Interviewer: The target is the probable chemoreceptor glutamine deamidase CheD from Methanohalobium: MKLVKMADCAVAKSPDNLKTMSLGSCVGITLYDPSKKVGGLIHAMLPSSENARSANNKAKFVDTSIPYLVDELVKYGVAKRRLEAKLVGGADMFSMGNNGTINVGRNNVKKAKEVLSNLDIPLVAEETGGNYGRTTTLDTSDGTVFIRSIKEGNSKI

The starting minibinder is: SEEEFQKYKAAINELIVAIKKHIKLVKYMRDNATEEQKIDYKEEMENTYKVIETLLEIFGGKYEELDPLLAEAKKLLAEFKEAINQ

Folding the sequences together gives this model.
Amino acid sequence: MKLVKMADCAVAKSPDNLKTMSLGSCVGITLYDPSKKVGGLIHAMLPSSENARSANNKAKFVDTSIPYLVDELVKYGVAKRRLEAKLVGGADMFSMGNNGTINVGRNNVKKAKEVLSNLDIPLVAEETGGNYGRTTTLDTSDGTVFIRSIKEGNSKI
Amino acid sequence: SEEEFQKYKAAINELIVAIKKHIKLVKYMRDNATEEQKIDYKEEMENTYKVIETLLEIFGGKYEELDPLLAEAKKLLAEFKEAINQ
Repeated sequence: MKLVKMADCAVAKSPDNLKTMSLGSCVGITLYDPSKKVGGLIHAMLPSSENARSANNKAKFVDTSIPYLVDELVKYGVAKRRLEAKLVGGADMFSMGNNGTINVGRNNVKKAKEVLSNLDIPLVAEETGGNYGRTTTLDTSDGTVFIRSIKEGNSKI
Repeated sequence: SEEEFQKYKAAINELIVAIKKHIKLVKYMRDNATEEQKIDYKEEMENTYKVIETLLEIFGGKYEELDPLLAEAKKLLAEFKEAINQ
């Protein structure tokens, strides 16, 4: 089991799995090649690197982390055309409502969908939004994503 | 611009409210959560802390008139971090 911390990403080949804890406003992004049984997991913190003082950590931002993880996966013999994506997290942890200035969770999910679309990577499942944290595990044997939350219990996508 | 200034001011005020809510929540969970729940909950609060810290860095430094408000937010953020570690 590889643990992926906030603002980080990793690749694993079956039977090794990937886990990230407590996605709040952050978004968990999985990319999985079912033929190779190789996957990657991103725990992205913010949607865009555009206004960052430093963009050296490509995993911190949705816009830089997805292309970076695709490049890393290709090194494992993954074909970009076989990749399937799943999204988890992007919760409203600040409870500012529709008119609030702060909407990190929603903007993370929106950016992830934009980047995946631009790369022609299908988003095949998601569990996003809400107001609670999610701990997420990618099972590289079949691409199942297991989700645990204190508030909502267990689910899978 | 005046529009950007008001947006930054609103964002910092929203973060102050959020930090105060999270301080109360972490103290509640410290006293009421099971040991298993505390593991997940502590990580959730540490991640929330880091997101707020980064947002304050983004909104800080451009408008000197917001420095007192930013200082209040940073003081509360330090209280939040202390509460997480108790």

Designer: All structures and binding outcomes here are computed predictions, not measurements.

Interviewer: Take Ala11→Arg + Glu14→Lys, in binder helix 1. Both original residues touch target Ile102, and Glu14 hydrogen-bonds to it and Thr101.

Designer: Predicted binding is weaker. Arg11 only grazes the target and Lys14 makes none of those bonds, probably because lysine cannot replace glutamate as an acceptor.

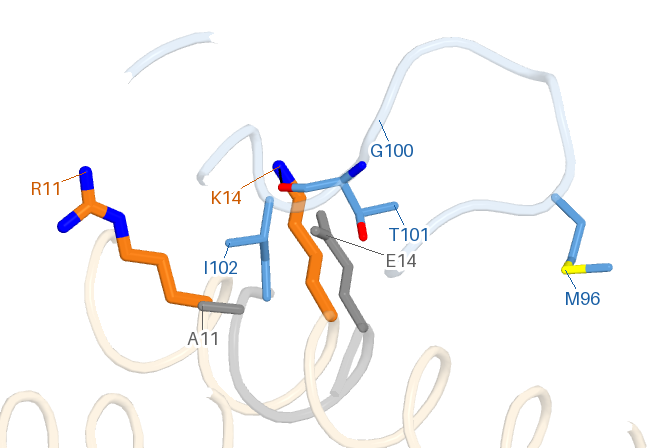
Ala11→Arg + Glu14→Lys near target Thr101 and Ile102, with old side chains gray, new ones orange and target residues blue. These views use one predicted model apiece and draw its polar contacts as dashes; the text follows the consensus of the predictions, so the two can differ.

Interviewer: What about Glu14→Arg + Val17→Pro? Binder Val17 just brushes target Met96.

Designer: This variant comes out behind in the prediction. Arg14 retains only a hydrogen bond to target Thr101, and proline may distort the helix while adding no contact.

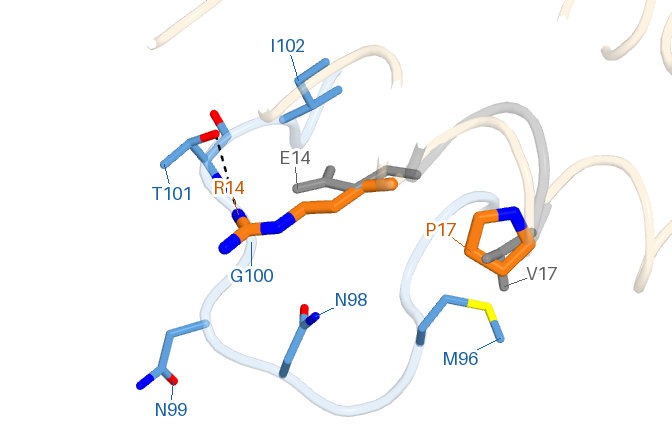
Glu14→Arg + Val17→Pro beside target Met96 and Thr101.

Interviewer: In helix 2, Glu43→Tyr + Asn47→Arg? Glu43 forms a salt bridge with target Lys5, and Asn47 hydrogen-bonds to the target backbone at Met21 and Ser22.

Designer: Predicted binding is far weaker. Both replacements still touch the target, but those polar links vanish, suggesting that bulk alone cannot substitute for them.

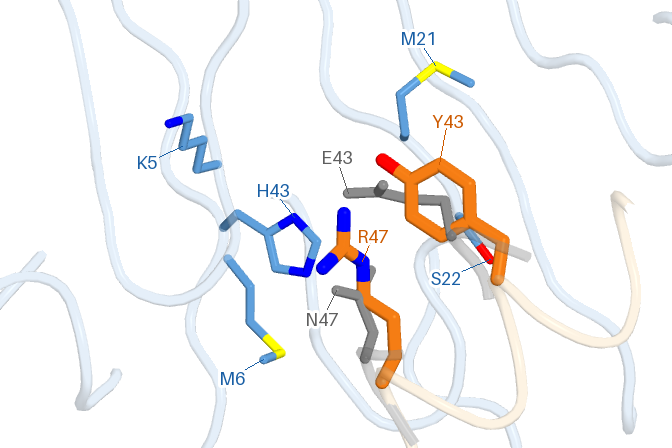
Glu43→Tyr + Asn47→Arg with target Lys5, Met21 and Ser22.

Interviewer: And Ala10→Met + Glu36→Lys + Glu44→Val? Ala10 skims target Thr101, while in helix 2, Glu36 has no steady partner and Glu44 meets target Met93.

Designer: The prediction is essentially unchanged. Met10 rests against target Thr101, Lys36 stays free, and Val44 trades target Met93 for Ser22, perhaps an even exchange.

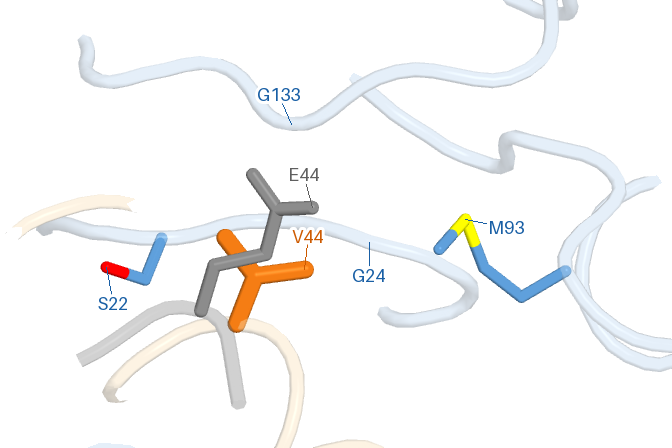
Glu44→Val near target Ser22 and Met93.

Interviewer: Lys7→Gln + Thr54→Gln? Lys7, in helix 1, lies against target Thr101. Thr54, in helix 2, lightly touches target Met45, Leu46 and Lys60.

Designer: The pair is predicted to be tolerated, without gain. Gln54 hydrogen-bonds to target Lys60 while Gln7 loosens its contact, so the effects may cancel.

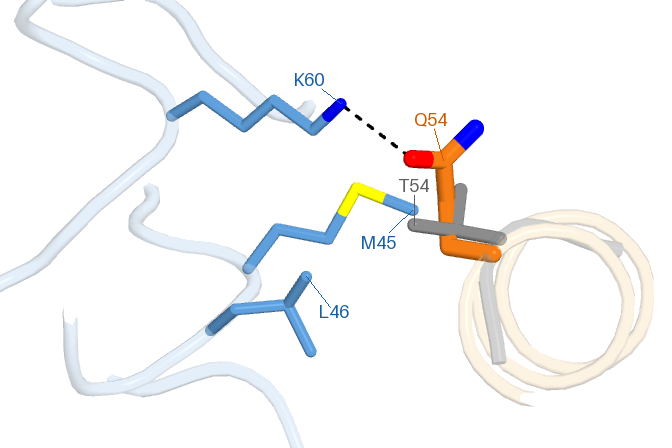
Thr54→Gln with target Met45, Leu46 and Lys60.

Interviewer: How does Asp40→Ser + Ile52→Ala fare in helix 2? Asp40 pairs with target Arg148 and contacts Ser22 and Ile150, while Ile52 meets target Phe94.

Designer: It is predicted to be damaging. Ser40 loses the salt bridge, and Ala52 still reaches target Phe94. Either the lost charge or the smaller hydrophobic side chain could be responsible.

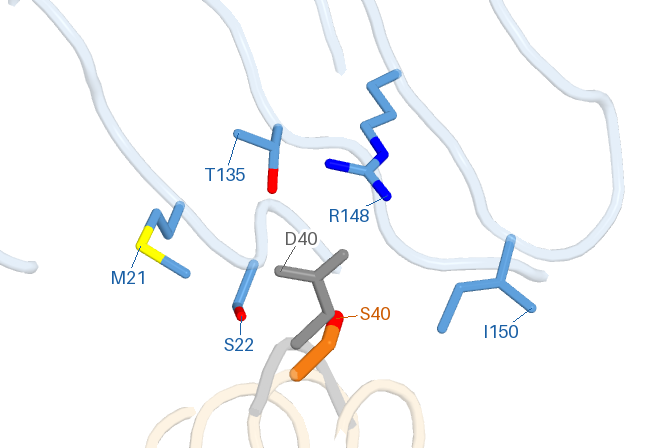
Asp40→Ser near target Ser22, Arg148 and Ile150.

Interviewer: Consider Ala18→Met + Leu55→Ile, one in each helix. The originals contact target Phe94 and Val104, respectively.

Designer: Predicted binding weakens. Met18 keeps its partner, but Ile55 hardly reaches the target. Isoleucine's different branching may fit poorly, or methionine may crowd its site.

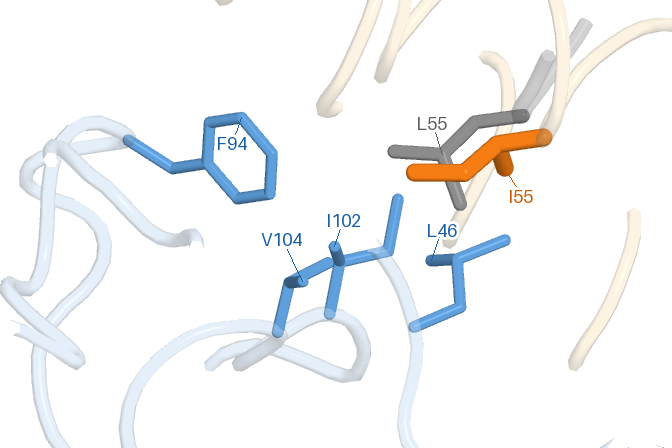
Leu55→Ile beside target Leu46 and Val104.

Interviewer: Back at the binder residues facing target Thr101 and Ile102, what about Ala11→Arg + Glu14→Asp?

Designer: It comes out level in the prediction. Arg11 leans on target Ile102, and Asp14 keeps hydrogen bonds to Thr101. Alongside Arg11, then, an acid seems to suit this target loop better than lysine.

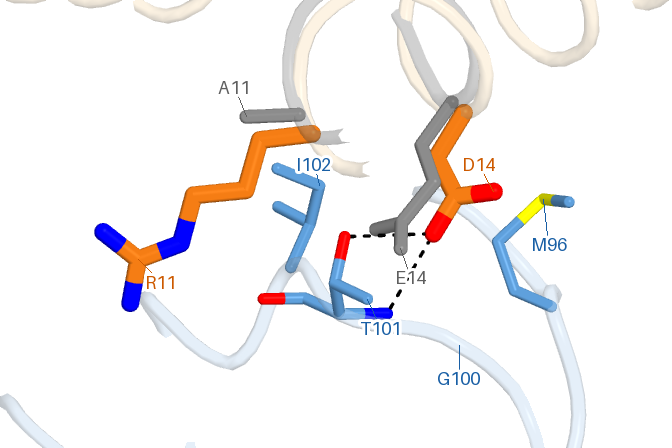
Ala11→Arg + Glu14→Asp with target Thr101 and Ile102.

Interviewer: Glu36→Asp + Asp40→Asn + Glu44→Gln? Glu36 is unengaged, Asp40 bridges to target Arg148, and Glu44 touches target Met93.

Designer: Predicted binding is about the same. Asp36 remains free, Gln44 keeps its contact, and Asn40 touches target Ile150 without the salt bridge, which therefore looks dispensable here.

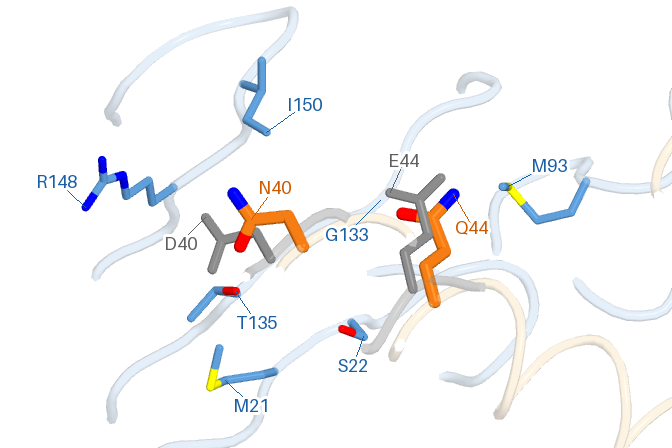
Asp40→Asn + Glu44→Gln near target Met93, Arg148 and Ile150.

Interviewer: What about Ala11→Ser + Glu44→Leu, where the originals touch target Ile102 and Met93, respectively?

Designer: Predicted binding is stronger, and this becomes the parent sequence. Ser11 adds a hydrogen bond to target Thr101, and Leu44 nestles among target Ser22, Met93 and Gly133. Leucine plausibly suits that uncharged patch better than glutamate, though neither mutation is tested alone.

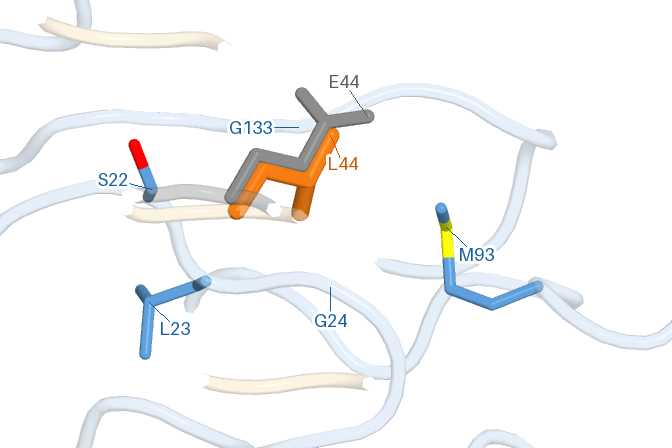
Glu44→Leu with target Ser22, Met93 and Gly133.

Interviewer: From there, Glu14→Phe + Gln37→Trp + Asn47→Phe? Glu14 and Asn47 hydrogen-bond to the target backbone, and Gln37, in helix 2, meets target Ile150.

Designer: The prediction hardly moves. Phe14 lies against target Phe94 and Ile102, Phe47 against target Met6, Ser22 and His43, and Trp37 finds no steady partner. Aromatic packing may offset the lost bonds.

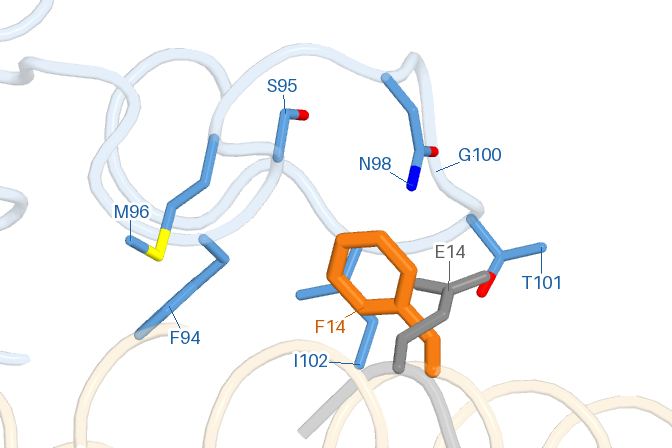
Glu14→Phe near target Phe94, Ser95 and Ile102.

Interviewer: And Lys7→Phe + Ala10→Pro + Glu14→Arg? The first two now graze target Thr101, to which Glu14 hydrogen-bonds.

Designer: They are predicted to be tolerated, with no advantage. All three contact target Thr101, and Phe7 also reaches Gly100 and Ile102, possibly compensating for the glutamate's bonds.

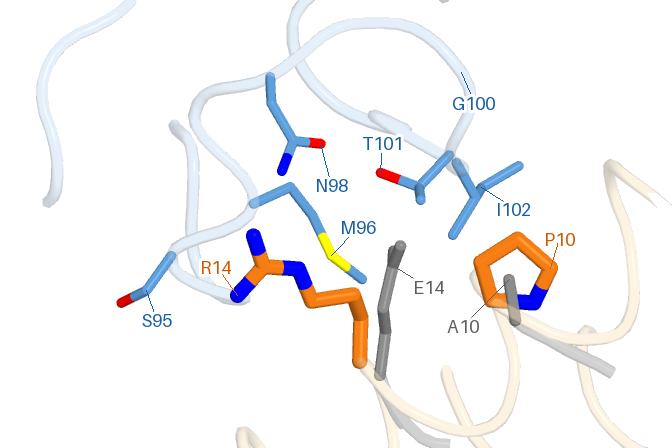
Ala10→Pro + Glu14→Arg beside target Gly100, Thr101 and Ile102.

Interviewer: Lys7→Tyr + Ala10→Val, at those same glancing contacts?

Designer: Predicted binding matches the parent sequence. Both settle against target Thr101, but binder Ser11 and Asn47 each lose a hydrogen bond, which may erase any benefit.

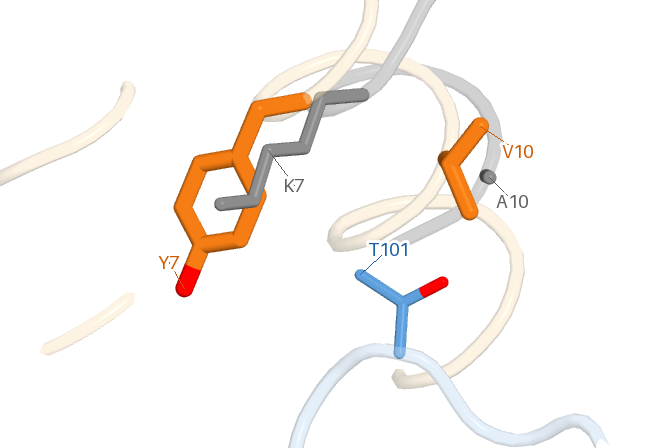
Lys7→Tyr + Ala10→Val with target Thr101.

Interviewer: What happens with Ala18→Gly + Glu57→Asp? Ala18 touches target Phe94, and the backbone of Glu57, in helix 2, hydrogen-bonds to target Arg53.

Designer: The variant falls behind in the prediction. Asp57 keeps that bond, whereas Gly18 loses its contact. The missing methyl group or a floppier helix is a plausible cause.

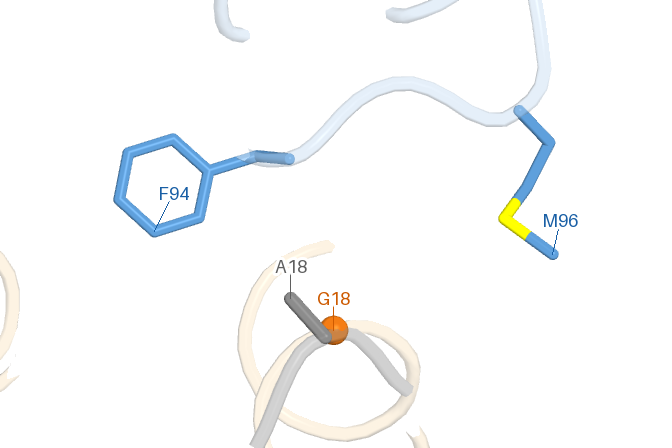
Ala18→Gly near target Phe94 and Met96.

Interviewer: Along helix 2, Glu43→Thr + Val51→Asn + Thr54→Trp? Their target partners include Lys5, Phe94 and Leu46, respectively.

Designer: This is predicted to be severely damaging. Thr43 loses the salt bridge, Asn51 hydrogen-bonds to the backbone of target Met45, and Trp54 spreads across target Met45, Leu46, Lys60 and Phe61. Burying a polar amide beside target Phe94 may be costly, though tryptophan could also crowd the interface.

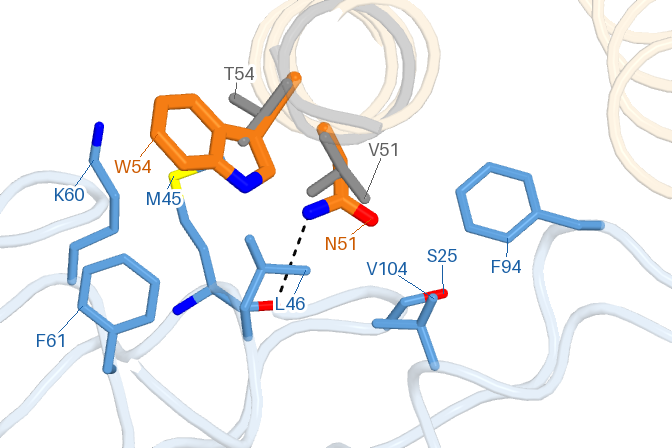
Val51→Asn + Thr54→Trp with target Met45, Lys60 and Phe94.

Interviewer: Leu15→Arg + Glu57→His? Leu15, in helix 1, sits against target Phe94 and Ile102, and Glu57 has its bond to target Arg53.

Designer: Predicted binding is much weaker. Arg15 hydrogen-bonds to the backbone of target Ile102, but probably pays for bringing charge into a hydrophobic patch. His57 also loses the backbone bond.

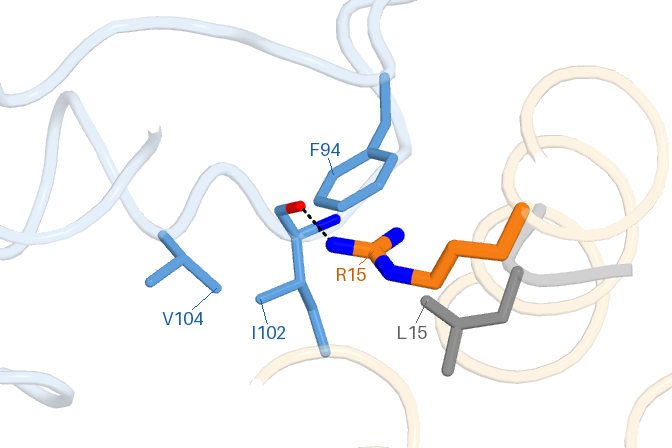
Leu15→Arg near target Phe94, Ile102 and Val104.

Interviewer: How about Glu14→Gly + Tyr41→Asn + Glu43→Gly? Glu14 bonds to target Thr101 and Ile102, Tyr41 in helix 2 brushes target Ile150, and Glu43 pairs with target Lys5.

Designer: It comes out ahead in the prediction and becomes the parent sequence. The new residues make little or no contact, so their own interactions don't explain it. Elsewhere, binder Glu36 gains a salt bridge to target Arg148 and contact with Ile150, and binder Thr54 reaches target Lys60. Smaller side chains may let the helices seat differently.

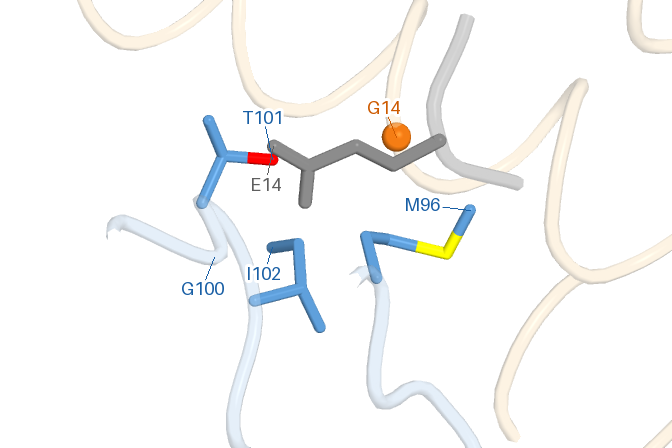
Glu14→Gly beside target Met96, Thr101 and Ile102.

Interviewer: And Glu36→Gln + Val51→Ala? Glu36 has that new salt bridge, and Val51 touches target Phe94 and Val104.

Designer: The variant lands far behind in the prediction. Gln36 disengages, Ala51 only skims target Met45, and binder Leu15 loses target Phe94. Lost charge pairing and lost hydrophobic contact may both contribute.

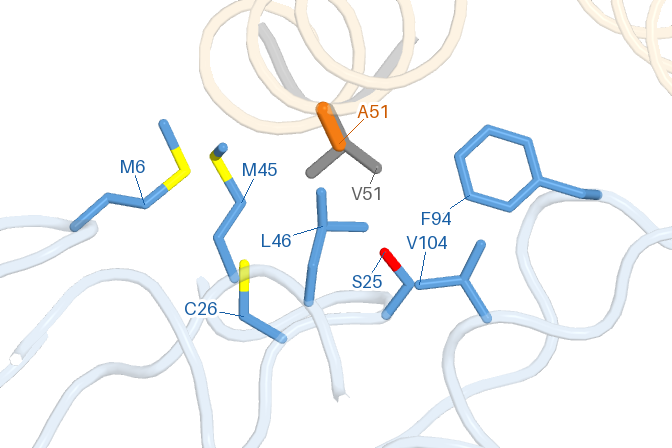
Val51→Ala with target Met45, Phe94 and Val104.

Interviewer: Which design is best overall?

Designer: The one carrying Ala11→Ser + Glu14→Gly + Tyr41→Asn + Glu43→Gly + Glu44→Leu. Its interface is modelled confidently, and its predicted binding is far stronger than at the start: SEEEFQKYKASINGLIVAIKKHIKLVKYMRDNATEEQKIDNKGLMENTYKVIETLLEIFGGKYEELDPLLAEAKKLLAEFKEAINQ

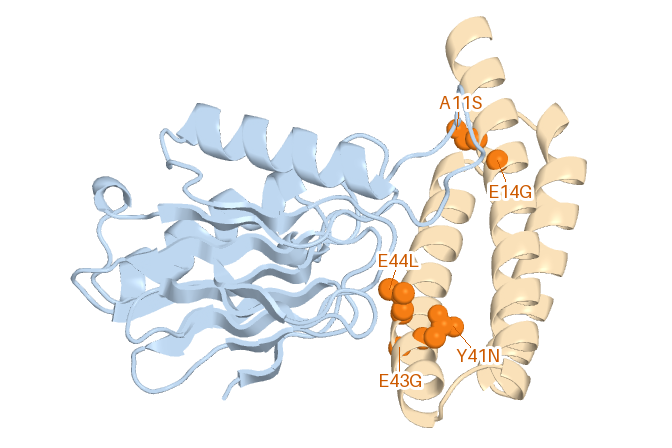
The final complex, with the target pale blue, the binder pale orange and the changed side chains as orange spheres.

Interviewer: What does this target want from a binder?

Designer: The predictions favor a hydrophobic center, with binder Leu15, Ala18, Val51 and Ile52 around target Phe94, Leu44 against target Met93, and Leu55 against target Leu46. Around it, they favor an acid at binder position 36 facing target Arg148, and the best design keeps hydrogen bonds from binder Asn47 to target Ser22 and from the binder backbone to target Arg53.

The glutamates at binder positions 14 and 43 look replaceable despite their polar contacts, and larger side chains at 7 and 10 bring no predicted gain. Because the mutations come in groups, individual roles remain inferences, but the predictions argue against charge at 15, a polar or smaller residue at 51, glycine at 18, and arginine at 47 combined with tyrosine at 43.